# Antibody variants against a transcriptional regulator

Our starting design was an antibody Fv, a pair of heavy and light variable domains, with its loops set against the helices and connecting loops of a small transcriptional regulator. The structures were all modelled, so take every effect on binding as a prediction rather than a measurement.

The target: MLKIDAIAFFGSKTKLANVAGVRLASVAAWGELVPEGRAMRLQEASGGELQYDPKVYDEYRKAKRAGRLNNENHH

The starting design: VH: QVQLVQSGAEVKKPGSSVKVSCKASGGSISRIRINWVRQAPGQGLEWMGGILAHIDLTNYAQKFQGRVTITADKSTSTAYMELSSLRSEDTAVYYCARFIFRSPNKEEGVDVWGQGTTVTVSS VL: QSVLTQPPSASGTPGQRVTISCSGSSSNIGISYVNWYQQLPGTAPKLLIYDNNRRPSGVPDRFSGSKSGTSASLAISGLQSEDEADYYCAAIDSIEYYWVFGGGIKLTVL

Folding the sequences together gives this model.
Amino acid sequence: MLKIDAIAFFGSKTKLANVAGVRLASVAAWGELVPEGRAMRLQEASGGELQYDPKVYDEYRKAKRAGRLNNENHH
Amino acid sequence: QVQLVQSGAEVKKPGSSVKVSCKASGGSISRIRINWVRQAPGQGLEWMGGILAHIDLTNYAQKFQGRVTITADKSTSTAYMELSSLRSEDTAVYYCARFIFRSPNKEEGVDVWGQGTTVTVSS
Amino acid sequence: QSVLTQPPSASGTPGQRVTISCSGSSSNIGISYVNWYQQLPGTAPKLLIYDNNRRPSGVPDRFSGSKSGTSASLAISGLQSEDEADYYCAAIDSIEYYWVFGGGIKLTVL
């Protein structure tokens, strides 16, 4: 689940933070992806329009282990 | 499976307001992100804003902030877009649409567009 | 003007392969994905390609999409007269956090 999609779908970083159950500072610190632990909650809140795909996160972790991507997700 | 049906064409004077309706059939609008897009004659597509009714969430393009109001009535499965302080430049076809957001498991390419509503602003 | 740039027109003959371009920036195409819409005269836009290169059910495989850097392309092989339409690219802009569209390209089939 891309952060850019989630922000656009929910209309703002603040609204995304509220729906995700995190502070606005956490959303600002997220990298390219919504943290995997938040993705299912956001899929449900979006009525299924935003989808959790485990393969997206598997590829992200694979690239991170290889040092090709930044680890910018804030916990 | 969801179809979007819009209200009929309107002719408006400058300075007035228009309210276009978008009714969902074959499903509920409460969990569907409804977007509004306009297209001026001979020009491209322009996103205006959208609504997700079940969490009372709206957002607007900066260009339309302050002139557009998007609402929904969940009991009638109908979304509304109201544009105020109309100018001749607001003459366009207005669409409601459900966009696809990177949905690899969607079976049927699920973007849905209403038929469009022509709004003419003339003196 | 449109945030995404497309040439105003293109043309081809039946059976030919044509490529339609869309240029964006690092704030949209560069970090996101591209959807493509076909608009036949007097009709609403129809999704043709999503997520850069995926076809919805019912779209022929002669339509294909690709993305490279901050640009995207729609290719149509085996061009047919019914492909004469306007074509729009779309992406989410990460500065404005909303959908942006290309200016559209009119494809003429000669």

Numbering runs sequentially along each chain, and I'll label every antibody residue heavy or light.

In the middle of the site, target Phe9 was surrounded by heavy Arg33, Leu52 and Phe101, while target Phe10 met heavy Leu52, Ile55 and Leu57. On one side, light Ile92 lay across target Ile4, Asp5 and Ala8. On the other, the third heavy loop, CDR-H3, reached a polar stretch, where heavy Arg98 and Lys106 formed salt bridges with target Glu49. Each candidate was compared with the baseline, meaning the best design up to that point.

## Light Y33K

Light Y33K left predicted binding about the same, so the starting design remained the baseline. The tyrosine had rested against target Leu2 and Asp5 and hydrogen-bonded to the latter. Lysine kept only Leu2, forming no salt bridge with the nearby aspartate, and some heavy-chain contacts also lapsed. The contacts didn't explain why those losses were tolerated.

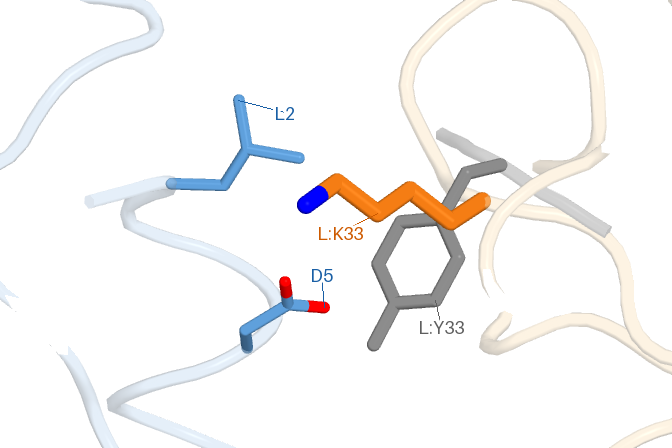
Light Y33K beside target Leu2 and Asp5, with the old side chain gray, the new one orange and target residues blue. These views use one predicted model apiece and draw its polar contacts as dashes; the text counts only contacts that most of the models share.

## Heavy S103N/K106E

Heavy S103N/K106E made no clear difference to predicted binding and was set aside. Heavy Asn103 touched target Gln51 without the serine's hydrogen bond, and the charge reversal at heavy 106 removed its salt bridge to target Glu49. A new bridge between heavy Arg31 and target Glu44 may have compensated.

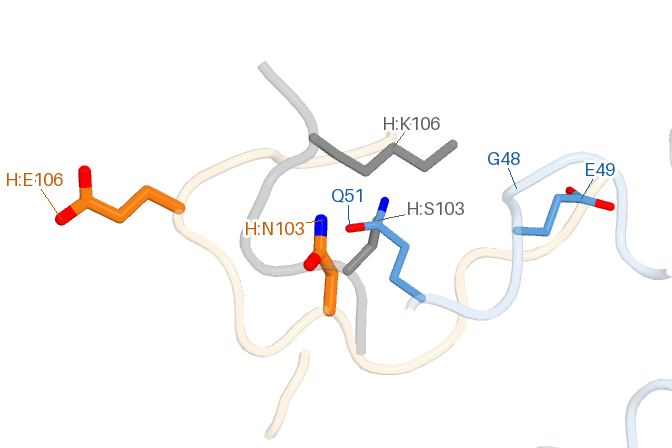
Heavy S103N/K106E with target Gly48, Glu49 and Gln51.

## Heavy R98K

Heavy R98K was predicted to improve binding, and this candidate became the baseline. Lysine preserved the arginine's salt bridge to target Glu49 and also settled against that residue. Perhaps its smaller charged tip fitted better than arginine's broad guanidinium group. Elsewhere, light Tyr98 gained contact with target Ala8, while light Ser94 let go of target Ile4.

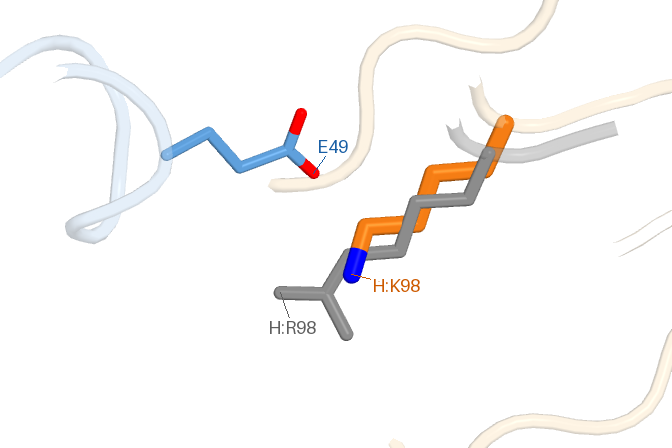
Heavy R98K next to target Glu49.

## Heavy L52K

Heavy L52K was predicted to impair binding and was dropped. Leucine had covered target Phe9 and Phe10. The candidate couldn't be placed reliably on the target, so its contacts were unknown, but burying a charged group against that greasy surface would plausibly be costly.

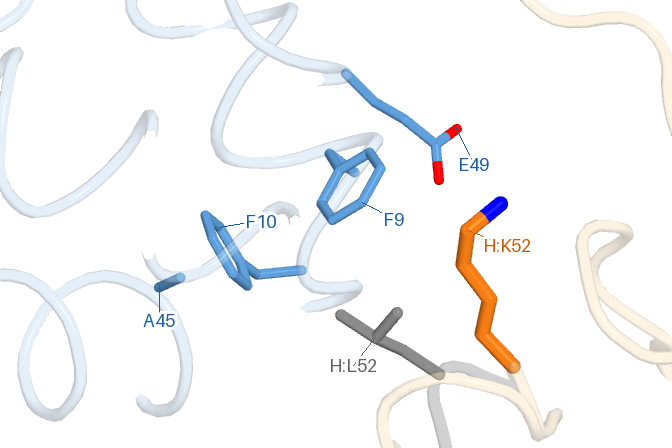
Heavy L52K with target Phe9, Phe10, Ala45 and Glu49.

## Heavy K98N

With heavy K98N, the prediction was impaired binding, so the lysine stayed. Asparagine offered target Glu49 a hydrogen bond in place of a salt bridge and close packing. Heavy Pro104 also lost target Asp53, and light Tyr97 lost a hydrogen bond to target Lys13. A short, neutral side chain seemed a poorer partner for the glutamate than a long, positive one.

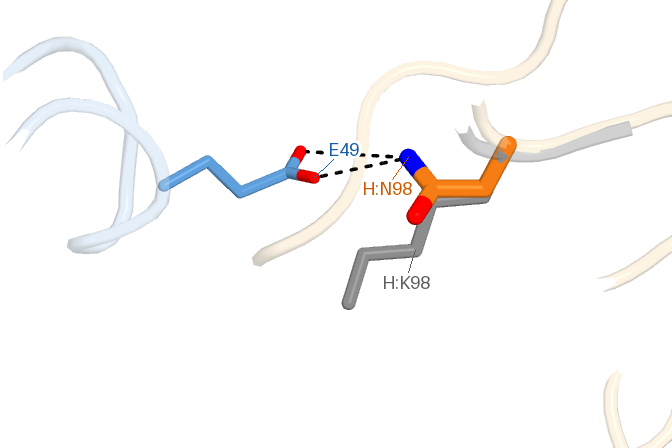
Heavy K98N next to target Glu49.

## Heavy K106N/light I92R

Together, heavy K106N/light I92R were predicted to impair binding, and neither was kept. In the baseline, heavy Lys106 now leaned on target Gln51, and light Ile92 covered target Ile4, Asp5 and Ala8. No dependable arrangement emerged for this candidate. Arginine may have suited that largely nonpolar patch poorly, though the pairing left the blame unassigned.

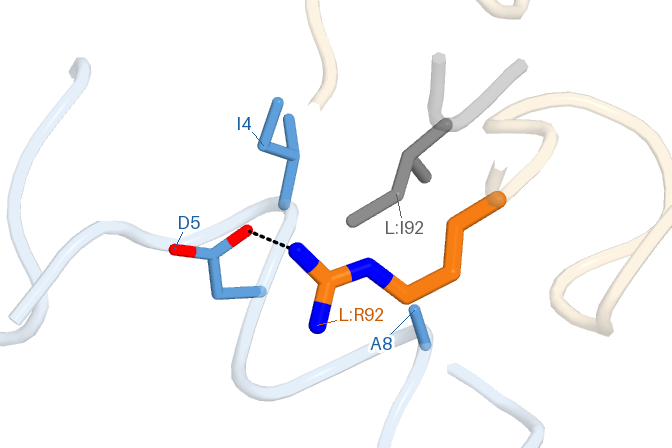
Light I92R with target Ile4, Asp5 and Ala8.

## Heavy F101Y

Predicted binding held roughly steady with heavy F101Y, and the baseline stood. Like phenylalanine, tyrosine lay against target Asp5, Phe9 and Leu50, although contact with target Ala8 was lost. The shared aromatic ring apparently did the work, with no evident benefit from the hydroxyl.

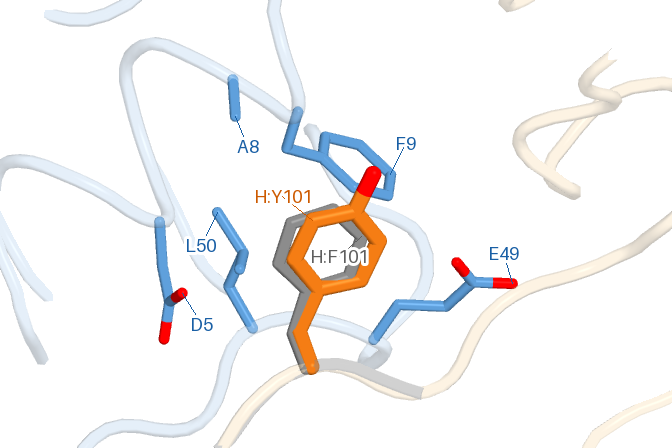
Heavy F101Y among target Asp5, Ala8, Phe9, Glu49 and Leu50.

## Light I31R

Light I31R was predicted to be about neutral for binding and wasn't adopted. Isoleucine had sat against target Ile4, which arginine only grazed. Notice that heavy Lys98 also lost its salt bridge to target Glu49 in this model, while the backbone of heavy Arg33 gained a hydrogen bond to it. A lost contact, read alone, was a poor guide to the outcome.

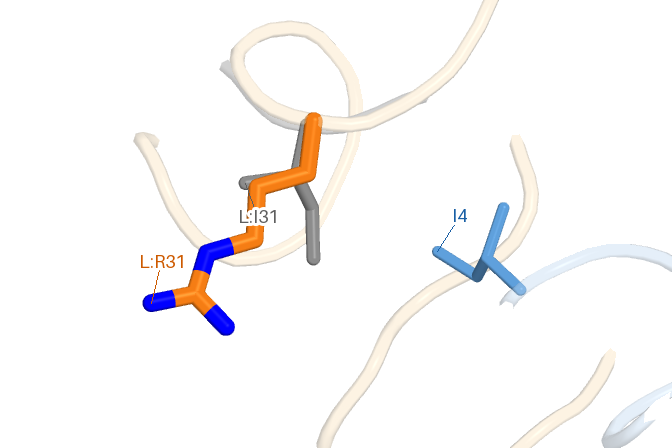
Light I31R beside target Ile4.

## Heavy L52A/light Y98M

The candidate heavy L52A/light Y98M came out level with the baseline in predicted binding and didn't replace it. Heavy Ala52 retained target Phe9 but lost Phe10, and light Met98 gave up the tyrosine's steady contact with target Ala8. Heavy His54 came against target Phe9, possibly making up some of the missing surface.

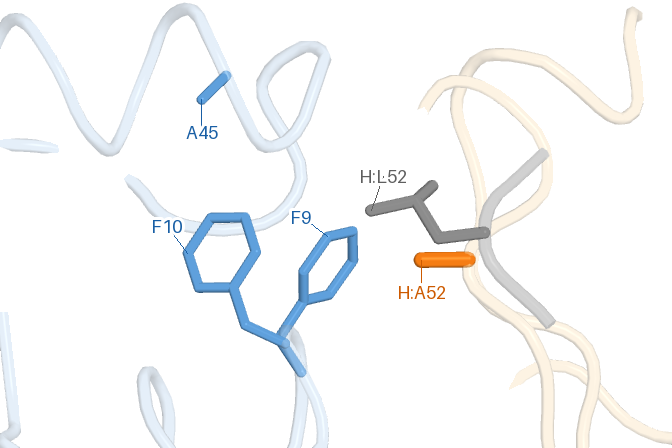
Heavy L52A with target Phe9, Phe10 and Ala45.

## Heavy R102H

Heavy R102H had little effect on predicted binding and wasn't carried forward. Both side chains rested on target Leu2, suggesting that this contact didn't need arginine's charge. The histidine's backbone hydrogen-bonded to target Asp5, and heavy Arg33 bonded to the backbone of target Ala8, while light Tyr97 lost its bond to target Lys13.

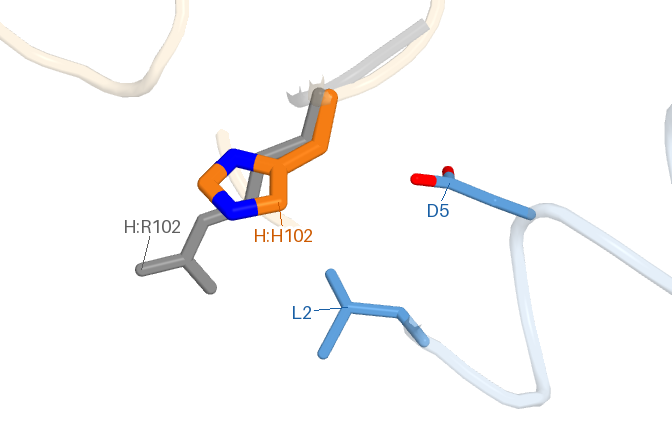
Heavy R102H beside target Leu2 and Asp5.

## Heavy N105T

For heavy N105T, binding was predicted to stay much as it was, and the asparagine was retained. It had only brushed target Gln51 and Asp53, whereas threonine hydrogen-bonded to the first and sat against the second. Why that closer fit brought no benefit was unclear from the contacts.

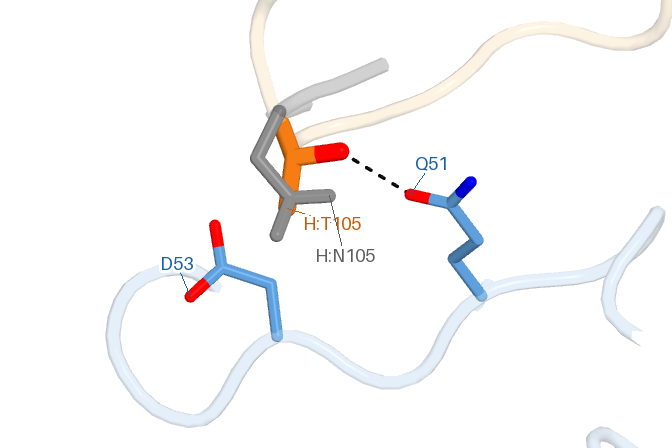
Heavy N105T with target Gln51 and Asp53.

## Light I31V

Light I31V was predicted neither to improve nor to impair binding appreciably, leaving the baseline in place. Valine, a carbon smaller than isoleucine, reduced the contact with target Ile4 to a glancing one. With arginine also tolerated, this position appeared to contribute little.

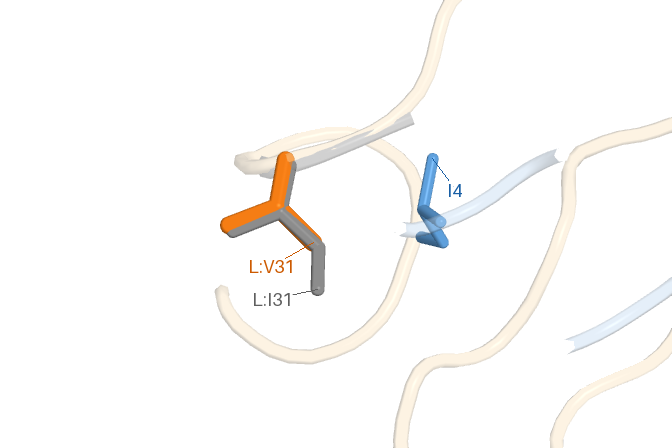
Light I31V beside target Ile4.

## Heavy K106A/light I92D

Heavy K106A/light I92D was predicted to impair binding severely and was discarded. The lysine had met target Gln51 and the isoleucine target Ile4, Asp5 and Ala8, but the new complex was too uncertain to read. An aspartate at light 92 would remove nonpolar surface and could repel target Asp5. That was a plausible cause, though the heavy mutation may have contributed.

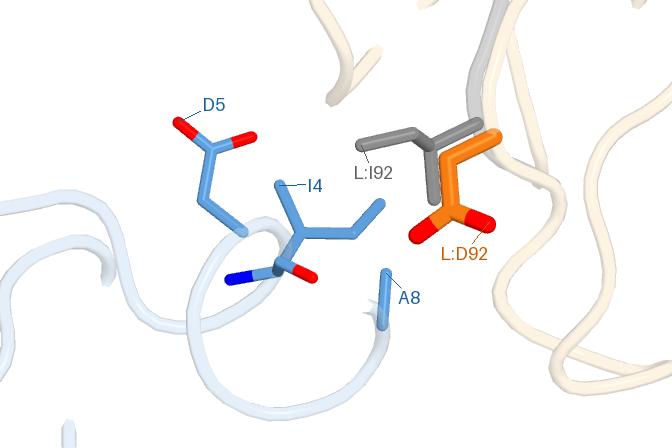
Light I92D, with the candidate overlaid on the baseline's pose near target Ile4, Asp5 and Ala8.

## Light I92W

On its own, light I92W was predicted to impair binding, so isoleucine remained. Tryptophan kept target Ala8 and reached Gly11, but left Ile4 and Asp5. Heavy Asn59 gained hydrogen bonds to target Lys15 and the Phe10 backbone, while CDR-H3 lost packing against target Glu49 and Asp53. The bulky ring seemed to shift the whole antibody, suggesting that size mattered here as well as hydrophobicity.

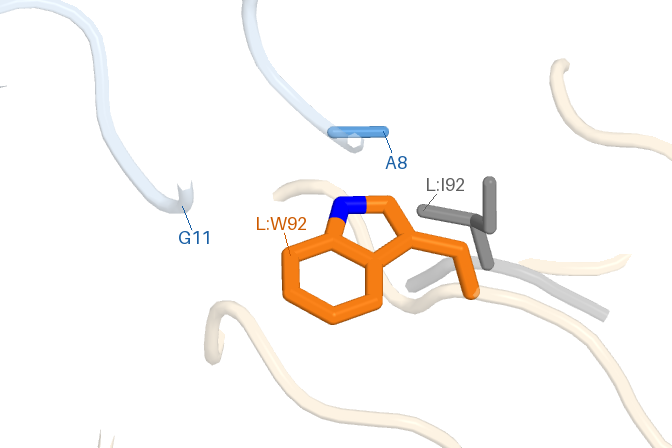
Light I92W near target Ala8 and Gly11, with the baseline antibody overlaid on the new pose.

## Heavy L57V/light I92W

Combining heavy L57V/light I92W was predicted to impair binding greatly, and the baseline held. Heavy Leu57 had touched target Phe10 and Lys15, across the site from light Ile92 on target Ile4, Asp5 and Ala8. The candidate's placement was unreliable. Since it fared worse than tryptophan alone, shortening heavy Leu57 probably added to the damage, at least in this combination.

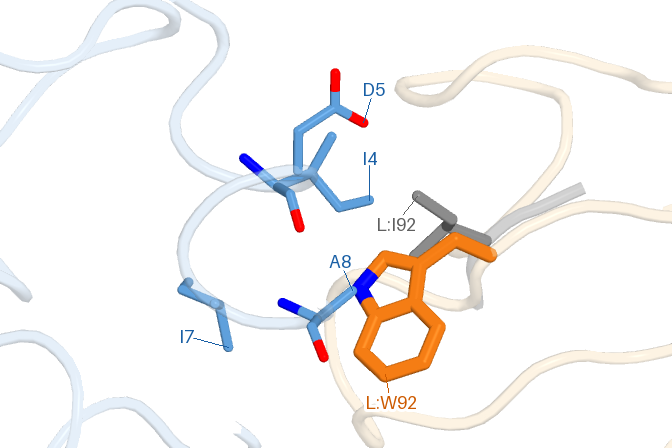
Light I92W, with the candidate overlaid on the baseline's pose near target Ile4, Asp5, Ile7 and Ala8.

## Heavy R33K/L52F

Heavy R33K/L52F was predicted to improve binding greatly, and both mutations joined heavy R98K in the baseline. Heavy Lys33 kept the arginine's contact with target Phe9 and the hydrogen bond to its backbone. It added a bond to the backbone of target Ala8 and, through its own backbone, another to target Glu49.

Heavy Phe52 stayed on target Phe9 but exchanged Phe10 for Ala45 and Ser46, while heavy His54 lost its bond to the backbone of target Ala45. The larger ring may have bridged neighboring helices while lysine satisfied exposed backbone carbonyls. Neither mutation was tried alone, so the credit belonged to the pair.

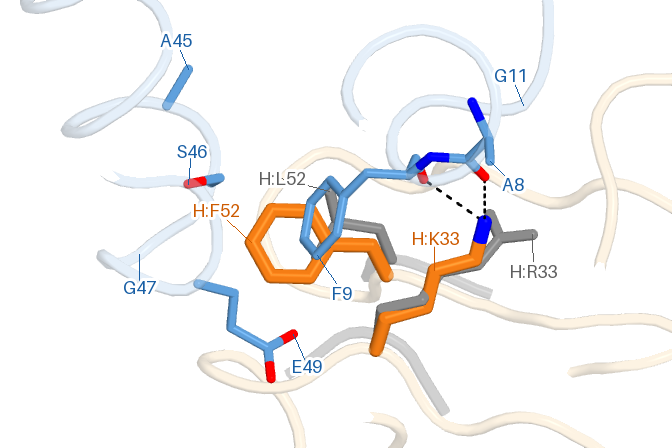
Heavy R33K/L52F among target residues including Ala8, Phe9, Ala45, Ser46 and Glu49.

## Heavy F101N

A large impairment of binding was predicted for heavy F101N, which was rejected. The ring had lain against target Asp5, Phe9 and Leu50. Asparagine abandoned them for target Glu49, touching it and hydrogen-bonding to its backbone, and heavy Arg102 and light Ile92 lost contacts with target Asp5. Given that tyrosine had been tolerated, the likely cost was losing an aromatic ring from a hydrophobic patch.

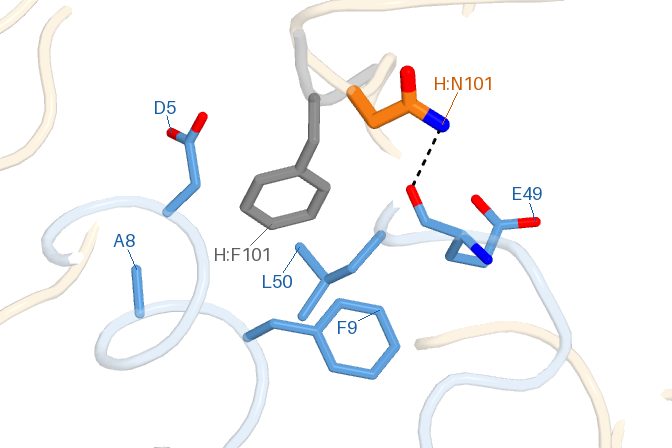
Heavy F101N among target Asp5, Ala8, Phe9, Glu49 and Leu50.

## Heavy S103R

Heavy S103R was predicted to improve binding and entered the baseline. Serine had hydrogen-bonded to target Gln51. Arginine instead lay along that residue and reached target Glu49, forming a salt bridge and a hydrogen bond to its backbone. Heavy Arg31 gained contact with target Gly47, while heavy Lys33 lost its backbone bond to target Glu49. Length and positive charge probably supplied what serine, and the asparagine tried earlier, could not.

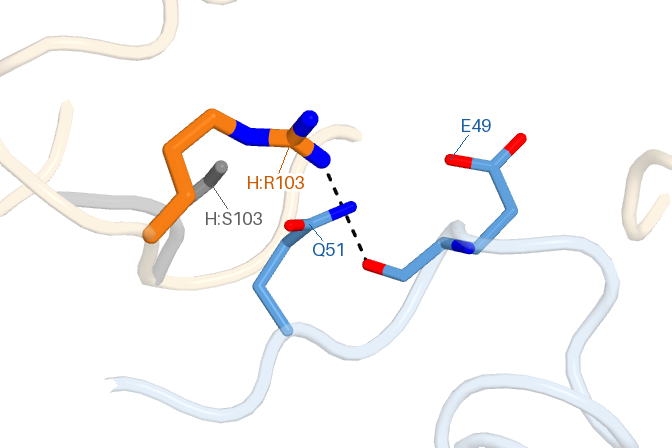
Heavy S103R beside target Glu49 and Gln51.

## Heavy R33K/L52F/R98K/S103R

The best design overall carried heavy R33K/L52F/R98K/S103R with the light chain unchanged. Together these mutations were predicted to improve binding greatly over the start, and the interface was modelled with confidence.

The final design: VH: QVQLVQSGAEVKKPGSSVKVSCKASGGSISRIKINWVRQAPGQGLEWMGGIFAHIDLTNYAQKFQGRVTITADKSTSTAYMELSSLRSEDTAVYYCAKFIFRRPNKEEGVDVWGQGTTVTVSS VL: QSVLTQPPSASGTPGQRVTISCSGSSSNIGISYVNWYQQLPGTAPKLLIYDNNRRPSGVPDRFSGSKSGTSASLAISGLQSEDEADYYCAAIDSIEYYWVFGGGIKLTVL

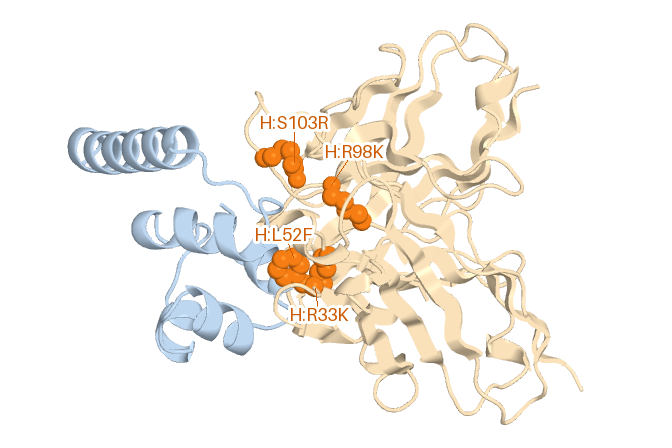
The whole final complex, with the target pale blue, the antibody pale orange and the side chains that differ from the start as orange spheres.

So what did this target want from a binder? Around target Phe9, the predictions favored an aromatic ring at heavy 101, plus phenylalanine at heavy 52 paired with a lysine at heavy 33 that bonded to the target's backbone. At target Glu49, they favored long, positive side chains: lysine at heavy 98 and arginine at heavy 103. Over target Ile4, Asp5 and Ala8, they favored the medium-sized, nonpolar isoleucine at light 92, with more tentative support for keeping heavy Leu57 against target Phe10 and Lys15.

The predictions argued against lysine at heavy 52, asparagine at heavy 98 or 101, and bulk at light 92. Charge at light 92 also looked unfavorable, although it was only tried alongside other mutations. Light 31 and 33 and heavy 102 and 105 tolerated the substitutions tried, so the choice of side chain seemed to matter most over the target's hydrophobic patch and the glutamate beside it.